# Shaping a minibinder for a GNAT acetyltransferase

The starting design is a 91-residue minibinder that lays its three strands against a GNAT family acetyltransferase from Tepidamorphaceae.

Target sequence: MSHSAPREGVIRRVLATERQDFRDHLLRLGRESRRTRFGGSVSDAYVAAHAERVFEGDALVYGWFLDGIIRAAAELHPIGHRLKATAEAAFSVEEPWQDGGVGSALLGRIMRSARNRGISRLVLSCLPDNVRMQRIANKHGARLEWQEGDVIGSINPPLPTPLSMWRELLDESHGFLTVLFDPLRPSRPLEAAE

Starting design: RRRRRYLVRVRIELRDGDDPVGIYTLVVSEDELRELRDDDETDPRNVVRFLRERFKDHPPANYRPLDDGDDVDKENVRVTILPLDDDDDDD

In silico complex, binder last:
């Protein structure tokens, strides 16, 4: 009946100690899902290398965890080096859970993170035939620009407010509680400010 | 003078389809945009050189450096350029 967010999974930050779980998620993507995520049907070696290296930089990874397993993910990649920060978002959803609202929920989480980190422009790049991602971007108010071979969505997150910062704290705490109640996770959170 | 900023997306289609597609998104200044060009057109070799320099210290996870000898031309390297700020120094 209603189009609610997935009820059985948890969206939270993927920790660097969980990079293998993120790698396994990406390796489970089929050829078409890799094409829409990476812009081409990339090899297992390419995907594994990406998962190993994404935690070495400034990117943030959010996962949709179902029964403790990452079945979808979003990545937020800062791409500016000035005060008016721009970031690029990228999404991957394993086939059984596509079209179930998970991608939209991940975009919502990414937008809240971007808002509270002072990112003034969020960019989504996708293939022209990736109608699913285009629809999700439109739902979240993106302005789409069609170019030869690319569709680029742009969203300006609102400025942070005390309420939005309070919600971010609660969302991080909820994700932290999920990690604490899953003792099989080999993670040590770095969620405290440095 | 407020300088205009640009979103630049570089798509590199690797030869023979065996290699990963390289897709990079950058924010560049107007001066940096000139580095991507030769004779007011985007030059694939300048683009590859610019990426190498920009990414040398902190490469993104998907960065695959290309040698100068790789087949790069306008069919292998596509560049999309979009203004980011509509501020205003266009007088």
């Amino acid at each position: 009946m209603s189009h609610s967010a997935p009820r059985e999974g948890v969206i939270r930050r993927v920790l660097a100690t969980e990079r293998q779980d993120f790698r396994d998620h990406l390796l489970r993507l089929g050829r078409e899902s890799r094409r829409t995520r990476f812009g081409g049907s990339v090899s297992d070696a390419y995907v594994a290398a990406h998962a190993e290296r994404v935690f070495e930089g400034d990117a943030l990874v959010y996962g949709w965890f179902l029964d403790g397993i990452i079945r979808a993910a979003a990545e937020l990649h800062p791409i500016g080096h000035r005060l008016k920060a721009t970031a690029e978002a990228a999404f991957s959803v394993e086939e059984p859970w596509q079209d179930g609202g998970v991608g939209s929920a991940l975009l919502g989480r990414i937008m809240r993170s971007a808002r509270n980190r002072g990112i003034s422009r969020l960019v989504l790049s996708c293939l022209p035939d990736n109608v699913r991602m285009q629809r999700i971007a439109n739902k979240h108010g993106a302005r789409l620009e069609w170019q030869e071979g690319d569709v680029i969505g742009s969203i300006n997150p609102p400025l942070p407010t005390p309420l939005s910062m309070w919600r971010e704290l609660l969302d991080e705490s909820h994700g932290f509680l999920t990690v604490l109640f899953d003792p099989l996770r080999p993670s040590r959170p770095l969620e405290a400010a440095e | 003078r407020r300088r205009r900023r640009y979103l630049v997306r570089v798509r590199i289609e690797l030869r023979d389809g065996d290699d990963p597609v390289g897709i990079y998104t950058l924010v560049v200044s107007e001066d940096e945009l000139r580095e991507l060009r030769d004779d007011d057109e985007t030059d694939p070799r300048n683009v590859v050189r610019f990426l190498r320099e920009r990414f040398k210290d902190h490469p993104p996870a998907n960065y695959r450096p290309l040698d100068d000898g790789d087949d790069v031309d306008k069919e292998n390297v596509r560049v999309t350029i979009l203004p980011l700020d509509d501020d205003d120094d266009d007088d």

On the binder's first strand, Leu7 rests against target Val123 and Arg9 pairs with target Asp150. On the second, Thr25 and Val27 cover target Ile79, and on the third, Leu82 meets target Glu145 and Ile152. Binder loops reach the target's helical Tyr46, His50 and Arg53.

All structures and binding outcomes here are computer predictions, not measurements. Each design makes swaps in the best binder so far, called the reference.

## R9P, P20E and R78A

What comes of combining R9P and R78A in the strands with P20E in a loop? The design is predicted to bind far worse, with no reliable pose. Arg9 offers a salt bridge to target Asp150 and a hydrogen bond to target Ser125, while Pro20 lies against target Tyr46. Proline cannot replace arginine's bonds and tends to disrupt strands, making R9P a plausible but unproven cause.

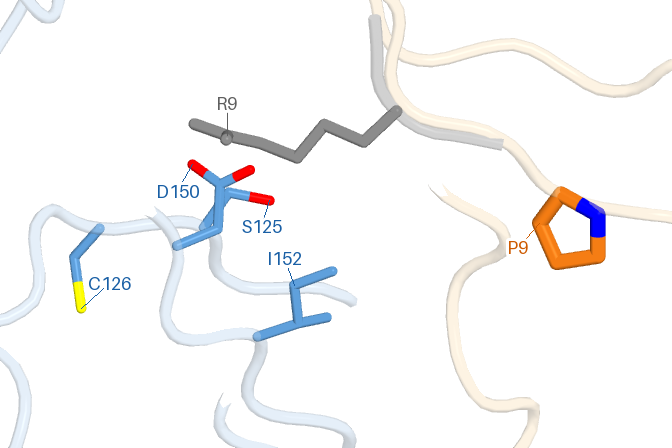
R9P overlaid on the reference pose, with the old side chain gray, the new one orange, and target Ser125, Asp150 and Ile152 blue. Each close-up shows one of several predicted models, with close polar atoms joined by dashes; the text counts only contacts that most of the models share.

## L84Y

How does L84Y fare in the loop after the third strand? Predicted binding is far worse. Leu84 leans on target Arg121, whereas the tyrosine design finds no dependable placement. The larger ring may fit poorly here.

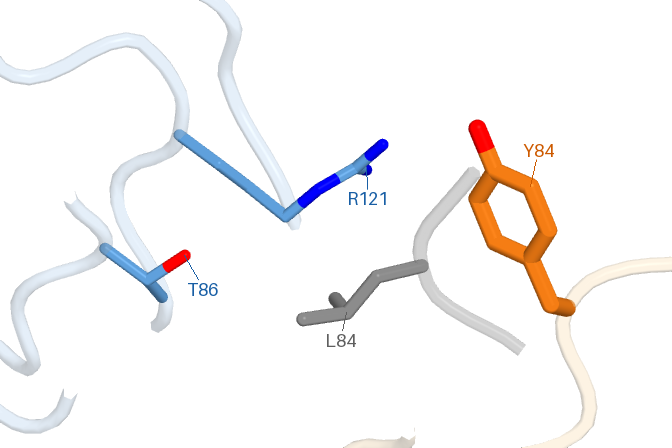
L84Y overlaid on the reference pose, beside target Thr86 and Arg121.

## R54K, L82F and L84D

What about R54K in the second helix, with L82F and L84D? This design is predicted to bind far worse, and its pose is uncertain. Arg54 has no lasting target contact, so suspicion falls on replacing the leucines, which cover target Glu145, Ile152 and Arg121.

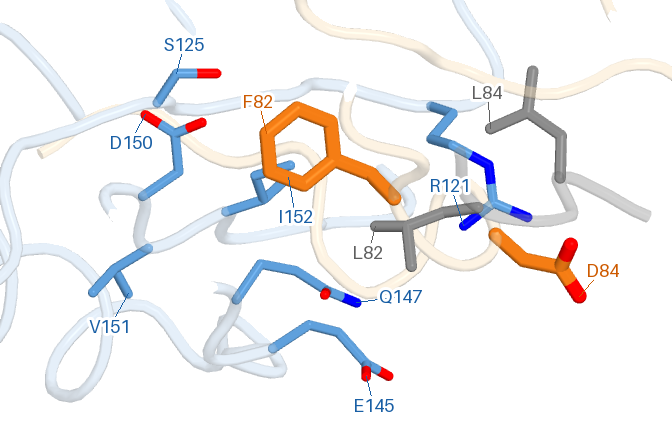
L82F and L84D overlaid on the reference pose, near target Arg121, Glu145 and Ile152.

## R11E

What follows when R11E reverses a charge on the first strand? Modelled binding is far worse, with no settled pose. Arg11 donates a hydrogen bond to the backbone of target Gly39. Glutamate cannot do so, and it may also be repelled by nearby target Asp150.

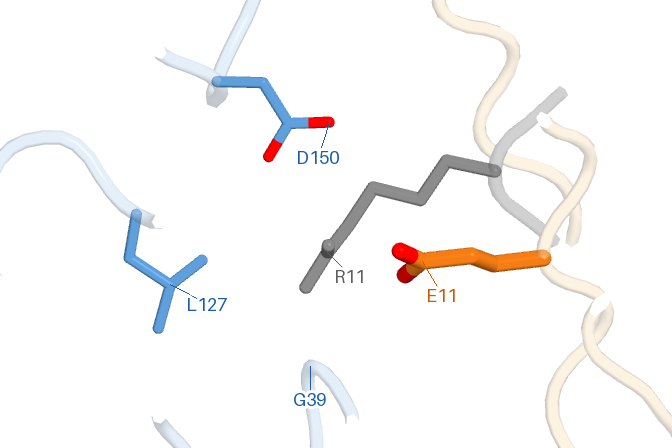
R11E with target Gly39, Leu127 and Asp150.

## L7M, N62D and L84F

How does L7M do alongside the loop swaps N62D and L84F? Together they are predicted to bind far worse. In the reference, Leu7 meets target Val123, Leu84 meets target Arg121, and Asn62 grazes target Tyr46 and His50. No trustworthy new pose emerges, and the effects cannot be separated.

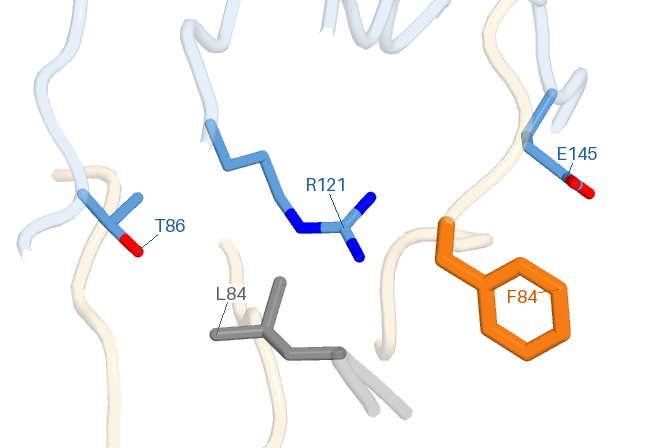
L84F overlaid on the reference pose, near target Thr86, Arg121 and Glu145.

## R2M, P20I and L84V

Where do the loop swaps R2M, P20I and L84V lead? The design is expected to bind worse, and its placement is unresolved. Arg2 has no stable partner, so altered packing against target Tyr46 or Arg121, by binder residues 20 and 84 respectively, seems the likelier cause.

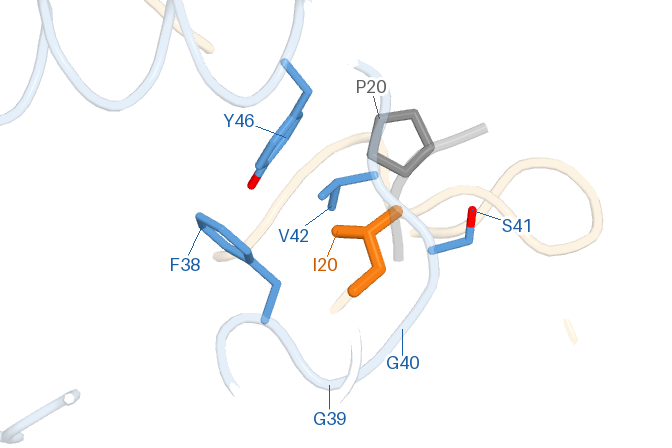
P20I beside target Phe38, Gly39, Val42 and Tyr46.

## T25L

What does T25L do on the second strand? It gives worse predicted binding and no clear pose. Thr25 touches target Ile79 and hydrogen-bonds to target Glu88. Leucine is bulkier and lacks the hydroxyl, which probably suits this partly polar spot less well.

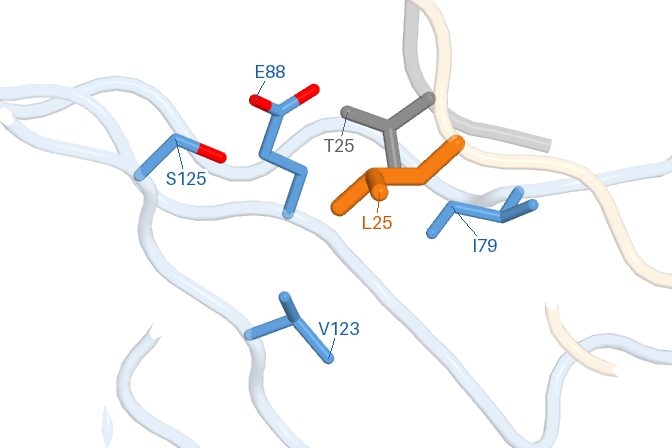
T25L with target Ile79, Glu88, Val123 and Ser125.

## R5E, L7I and R9K

What if the first strand takes R5E, L7I and R9K together? The design is predicted to bind far worse and cannot be placed reliably. Arg5 only brushes target His81, but Leu7 and Arg9 sit firmly in the interface. Lysine keeps the charge without arginine's branched hydrogen-bonding group, which may matter, though any of these swaps could contribute.

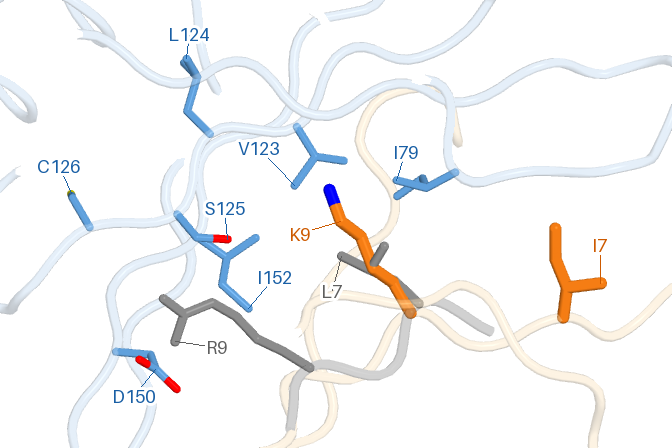
R9K and L7I overlaid on the reference pose, near target Val123, Ser125 and Asp150.

## G22R

How does the second strand respond to G22R? The design is predicted to bind better and becomes the reference. Neither glycine nor arginine holds a steady target contact here, so the contacts do not explain the gain.

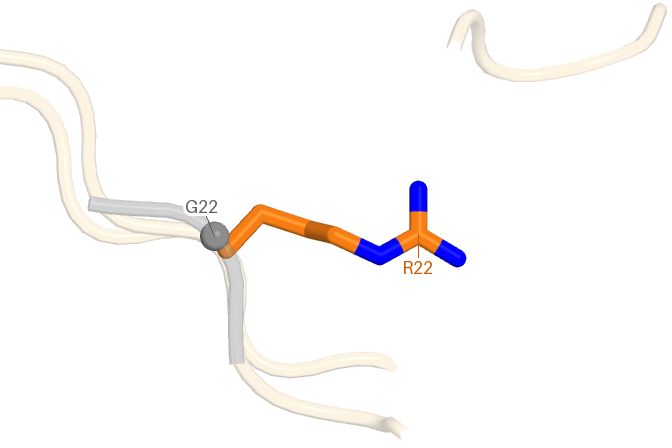
G22R, with no target residue close enough to draw.

## L7W

What happens with L7W on the first strand? Computed binding is far worse, without a dependable pose. Leucine fits against target Val123, and tryptophan may be too large for that space. The earlier methionine and isoleucine designs also lose ground, but their other swaps cloud the comparison.

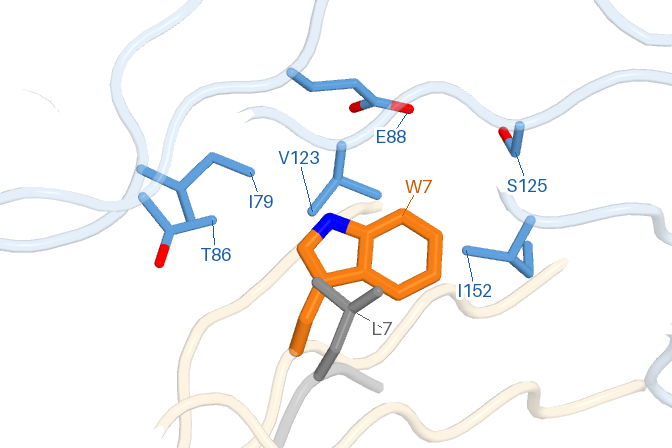
L7W among target Ile79, Thr86, Val123 and Ile152.

## R64P

What does the loop swap R64P bring? This design is predicted to bind better, so Pro64 joins Arg22 in the reference. Proline keeps arginine's contact with target Tyr46 and adds target Arg53, perhaps helped by a stiffer loop and less charge repulsion.

Elsewhere, binder Arg9 trades target Ser125 for hydrogen bonds to the backbone of target Leu124 and Val151, and binder Asn62 bonds to target Arg37. Binder Arg11 gives up its bond to target Gly39, suggesting that this bond is dispensable.

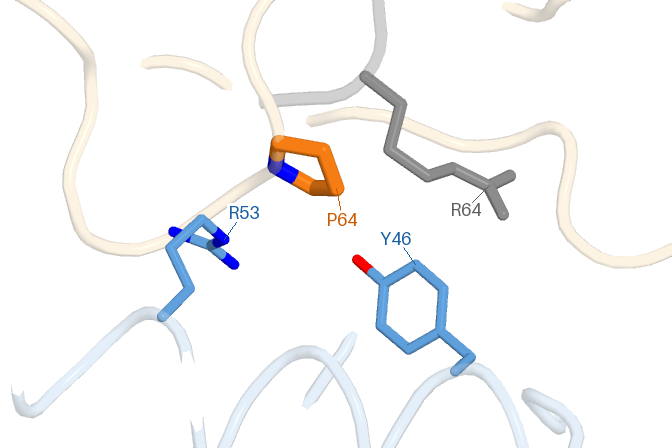
R64P beside target Tyr46 and Arg53.

## I23M

How does I23M play out on the second strand? Predicted binding is worse. Both side chains merely skim the target around Gly39 and Leu127. However, binder Arg9 loses its bonds to the target backbone and binder Thr80 its bond to target Asp150, so the cost may be indirect.

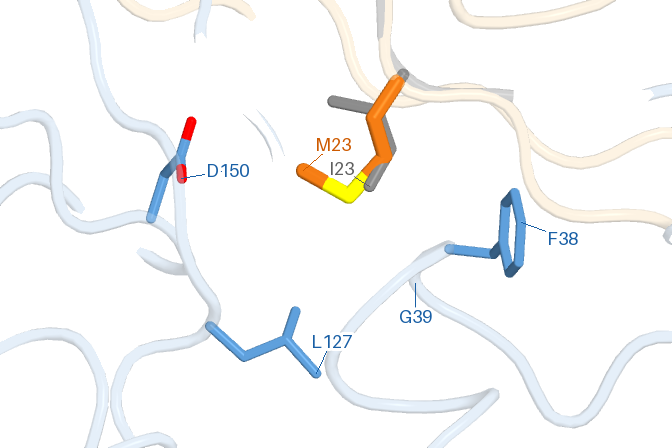
I23M with target Phe38, Gly39, Leu127 and Asp150.

## R2Y, R5A and L82F

What results from R2Y and R5A near the amino terminus, plus L82F? The combination is expected to bind worse. Tyr2 has no steady partner, Ala5 grazes target Lys84, and Phe82 adds target Gln147 to leucine's contacts. The binder shifts, gaining contact with target His81 and Leu83 while its Arg9 lets go of target Leu124. Added packing need not make up for a displaced pose.

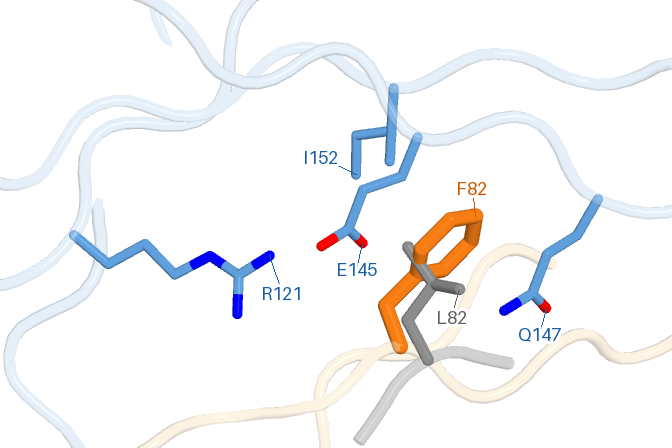
L82F near target Arg121, Glu145, Gln147 and Ile152.

## Y63L

What is the effect of the loop swap Y63L? The design is predicted to bind far worse. Tyr63 lies against target Phe38 and hydrogen-bonds to its backbone, while leucine only brushes target Tyr46 and Arg53. Binder Arg9 also loses its bonds to the target backbone. Tyrosine's ring and hydroxyl probably anchor this loop together.

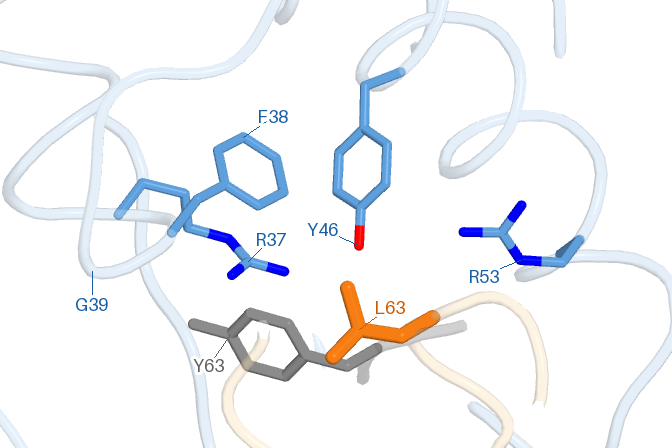
Y63L with target Phe38, Tyr46 and Arg53.

## P60S

And P60S, in the same loop? Modelled binding is worse. Pro60 scarcely reaches target Arg53, and serine makes no lasting contact. Yet binder Tyr63 and Arg9 both lose their bonds to the target backbone, suggesting that proline helps by holding the loop's shape.

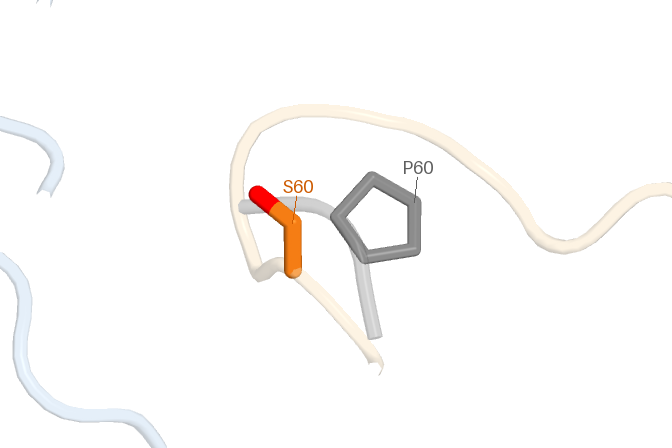
P60S, with no target residue near enough to show.

## P64W

What does P64W make of this loop? The design is predicted to bind worse. Tryptophan keeps target Tyr46 but exchanges target Arg53 for Ala49, and binder Tyr63 and Arg9 again lose their bonds to the target backbone. Since proline outperforms both arginine and tryptophan, a compact, rigid residue seems to suit this position.

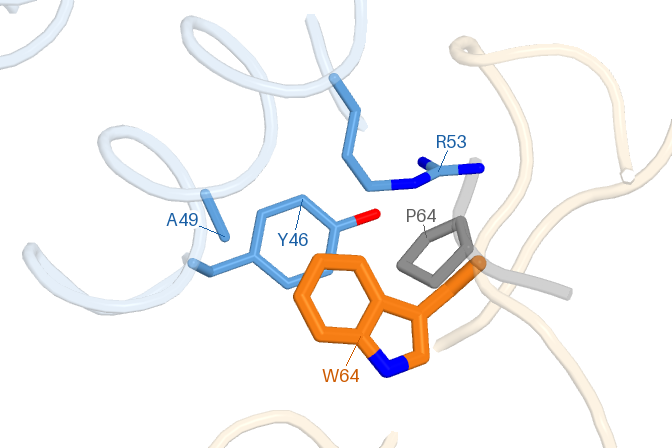
P64W beside target Tyr46, Ala49 and Arg53.

## R5Y, A61S and D86E

How does R5Y on the first strand fare with the loop swaps A61S and D86E? The design is predicted to bind better and becomes the reference. Where Arg5 grazes target Lys84 and Thr86, Tyr5 settles against target His81, Leu83 and Lys84. Ala61 touches target His77 and bonds through its backbone to target Arg53; Ser61 instead hydrogen-bonds to that histidine, as the backbone of binder Asn62 now does too. Residue 86 has no steady contact either way. Tyr5 and Ser61 are plausible contributors, but neither is tested alone.

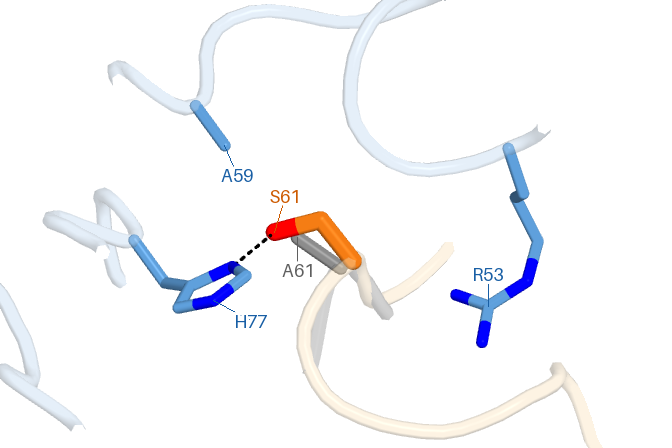
A61S with target Arg53, Ala59 and His77.

## What this target wants

The best design overall carries R5Y, G22R, A61S, R64P and D86E. It is predicted to bind far better than the start, with a confidently modelled interface.

Final design: RRRRYYLVRVRIELRDGDDPVRIYTLVVSEDELRELRDDDETDPRNVVRFLRERFKDHPPSNYPPLDDGDDVDKENVRVTILPLDEDDDDD

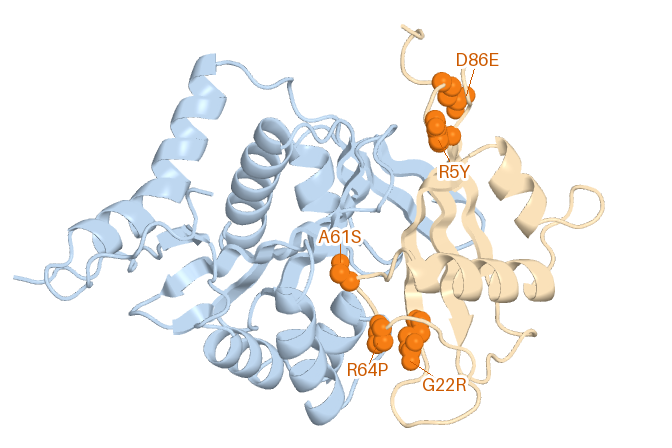
The final complex, with the target pale blue, the binder pale orange, and side chains that differ from the start as orange spheres.

Along the binder's strands, the predictions favor arginine at 9, pairing with target Glu88 and Asp150 and bonding to the backbone of target Leu124 and Val151. Threonines at 25 and 80 offer hydroxyls to those same acids. Moderately sized aliphatic side chains at 7, 27 and 82, and at loop position 84, provide packing, joined by tyrosine at 5.

In the binder's loops, the predictions favor prolines at 60 and 64, framing polar Ser61 and Asn62 near target His77, and Tyr63 against target Phe38. Binder Asp19 adds hydrogen bonding to target Ser43. Back on the second strand, arginine is preferred to glycine at 22, for reasons the contacts leave open.

The predictions argue against large rings at 7 or 84, an acid at 11, methionine at 23, and leucine at 25 or 63. They also call for care with residues that hardly touch the target, since swaps there can disturb the hydrogen bonds of binder Arg9 and Tyr63.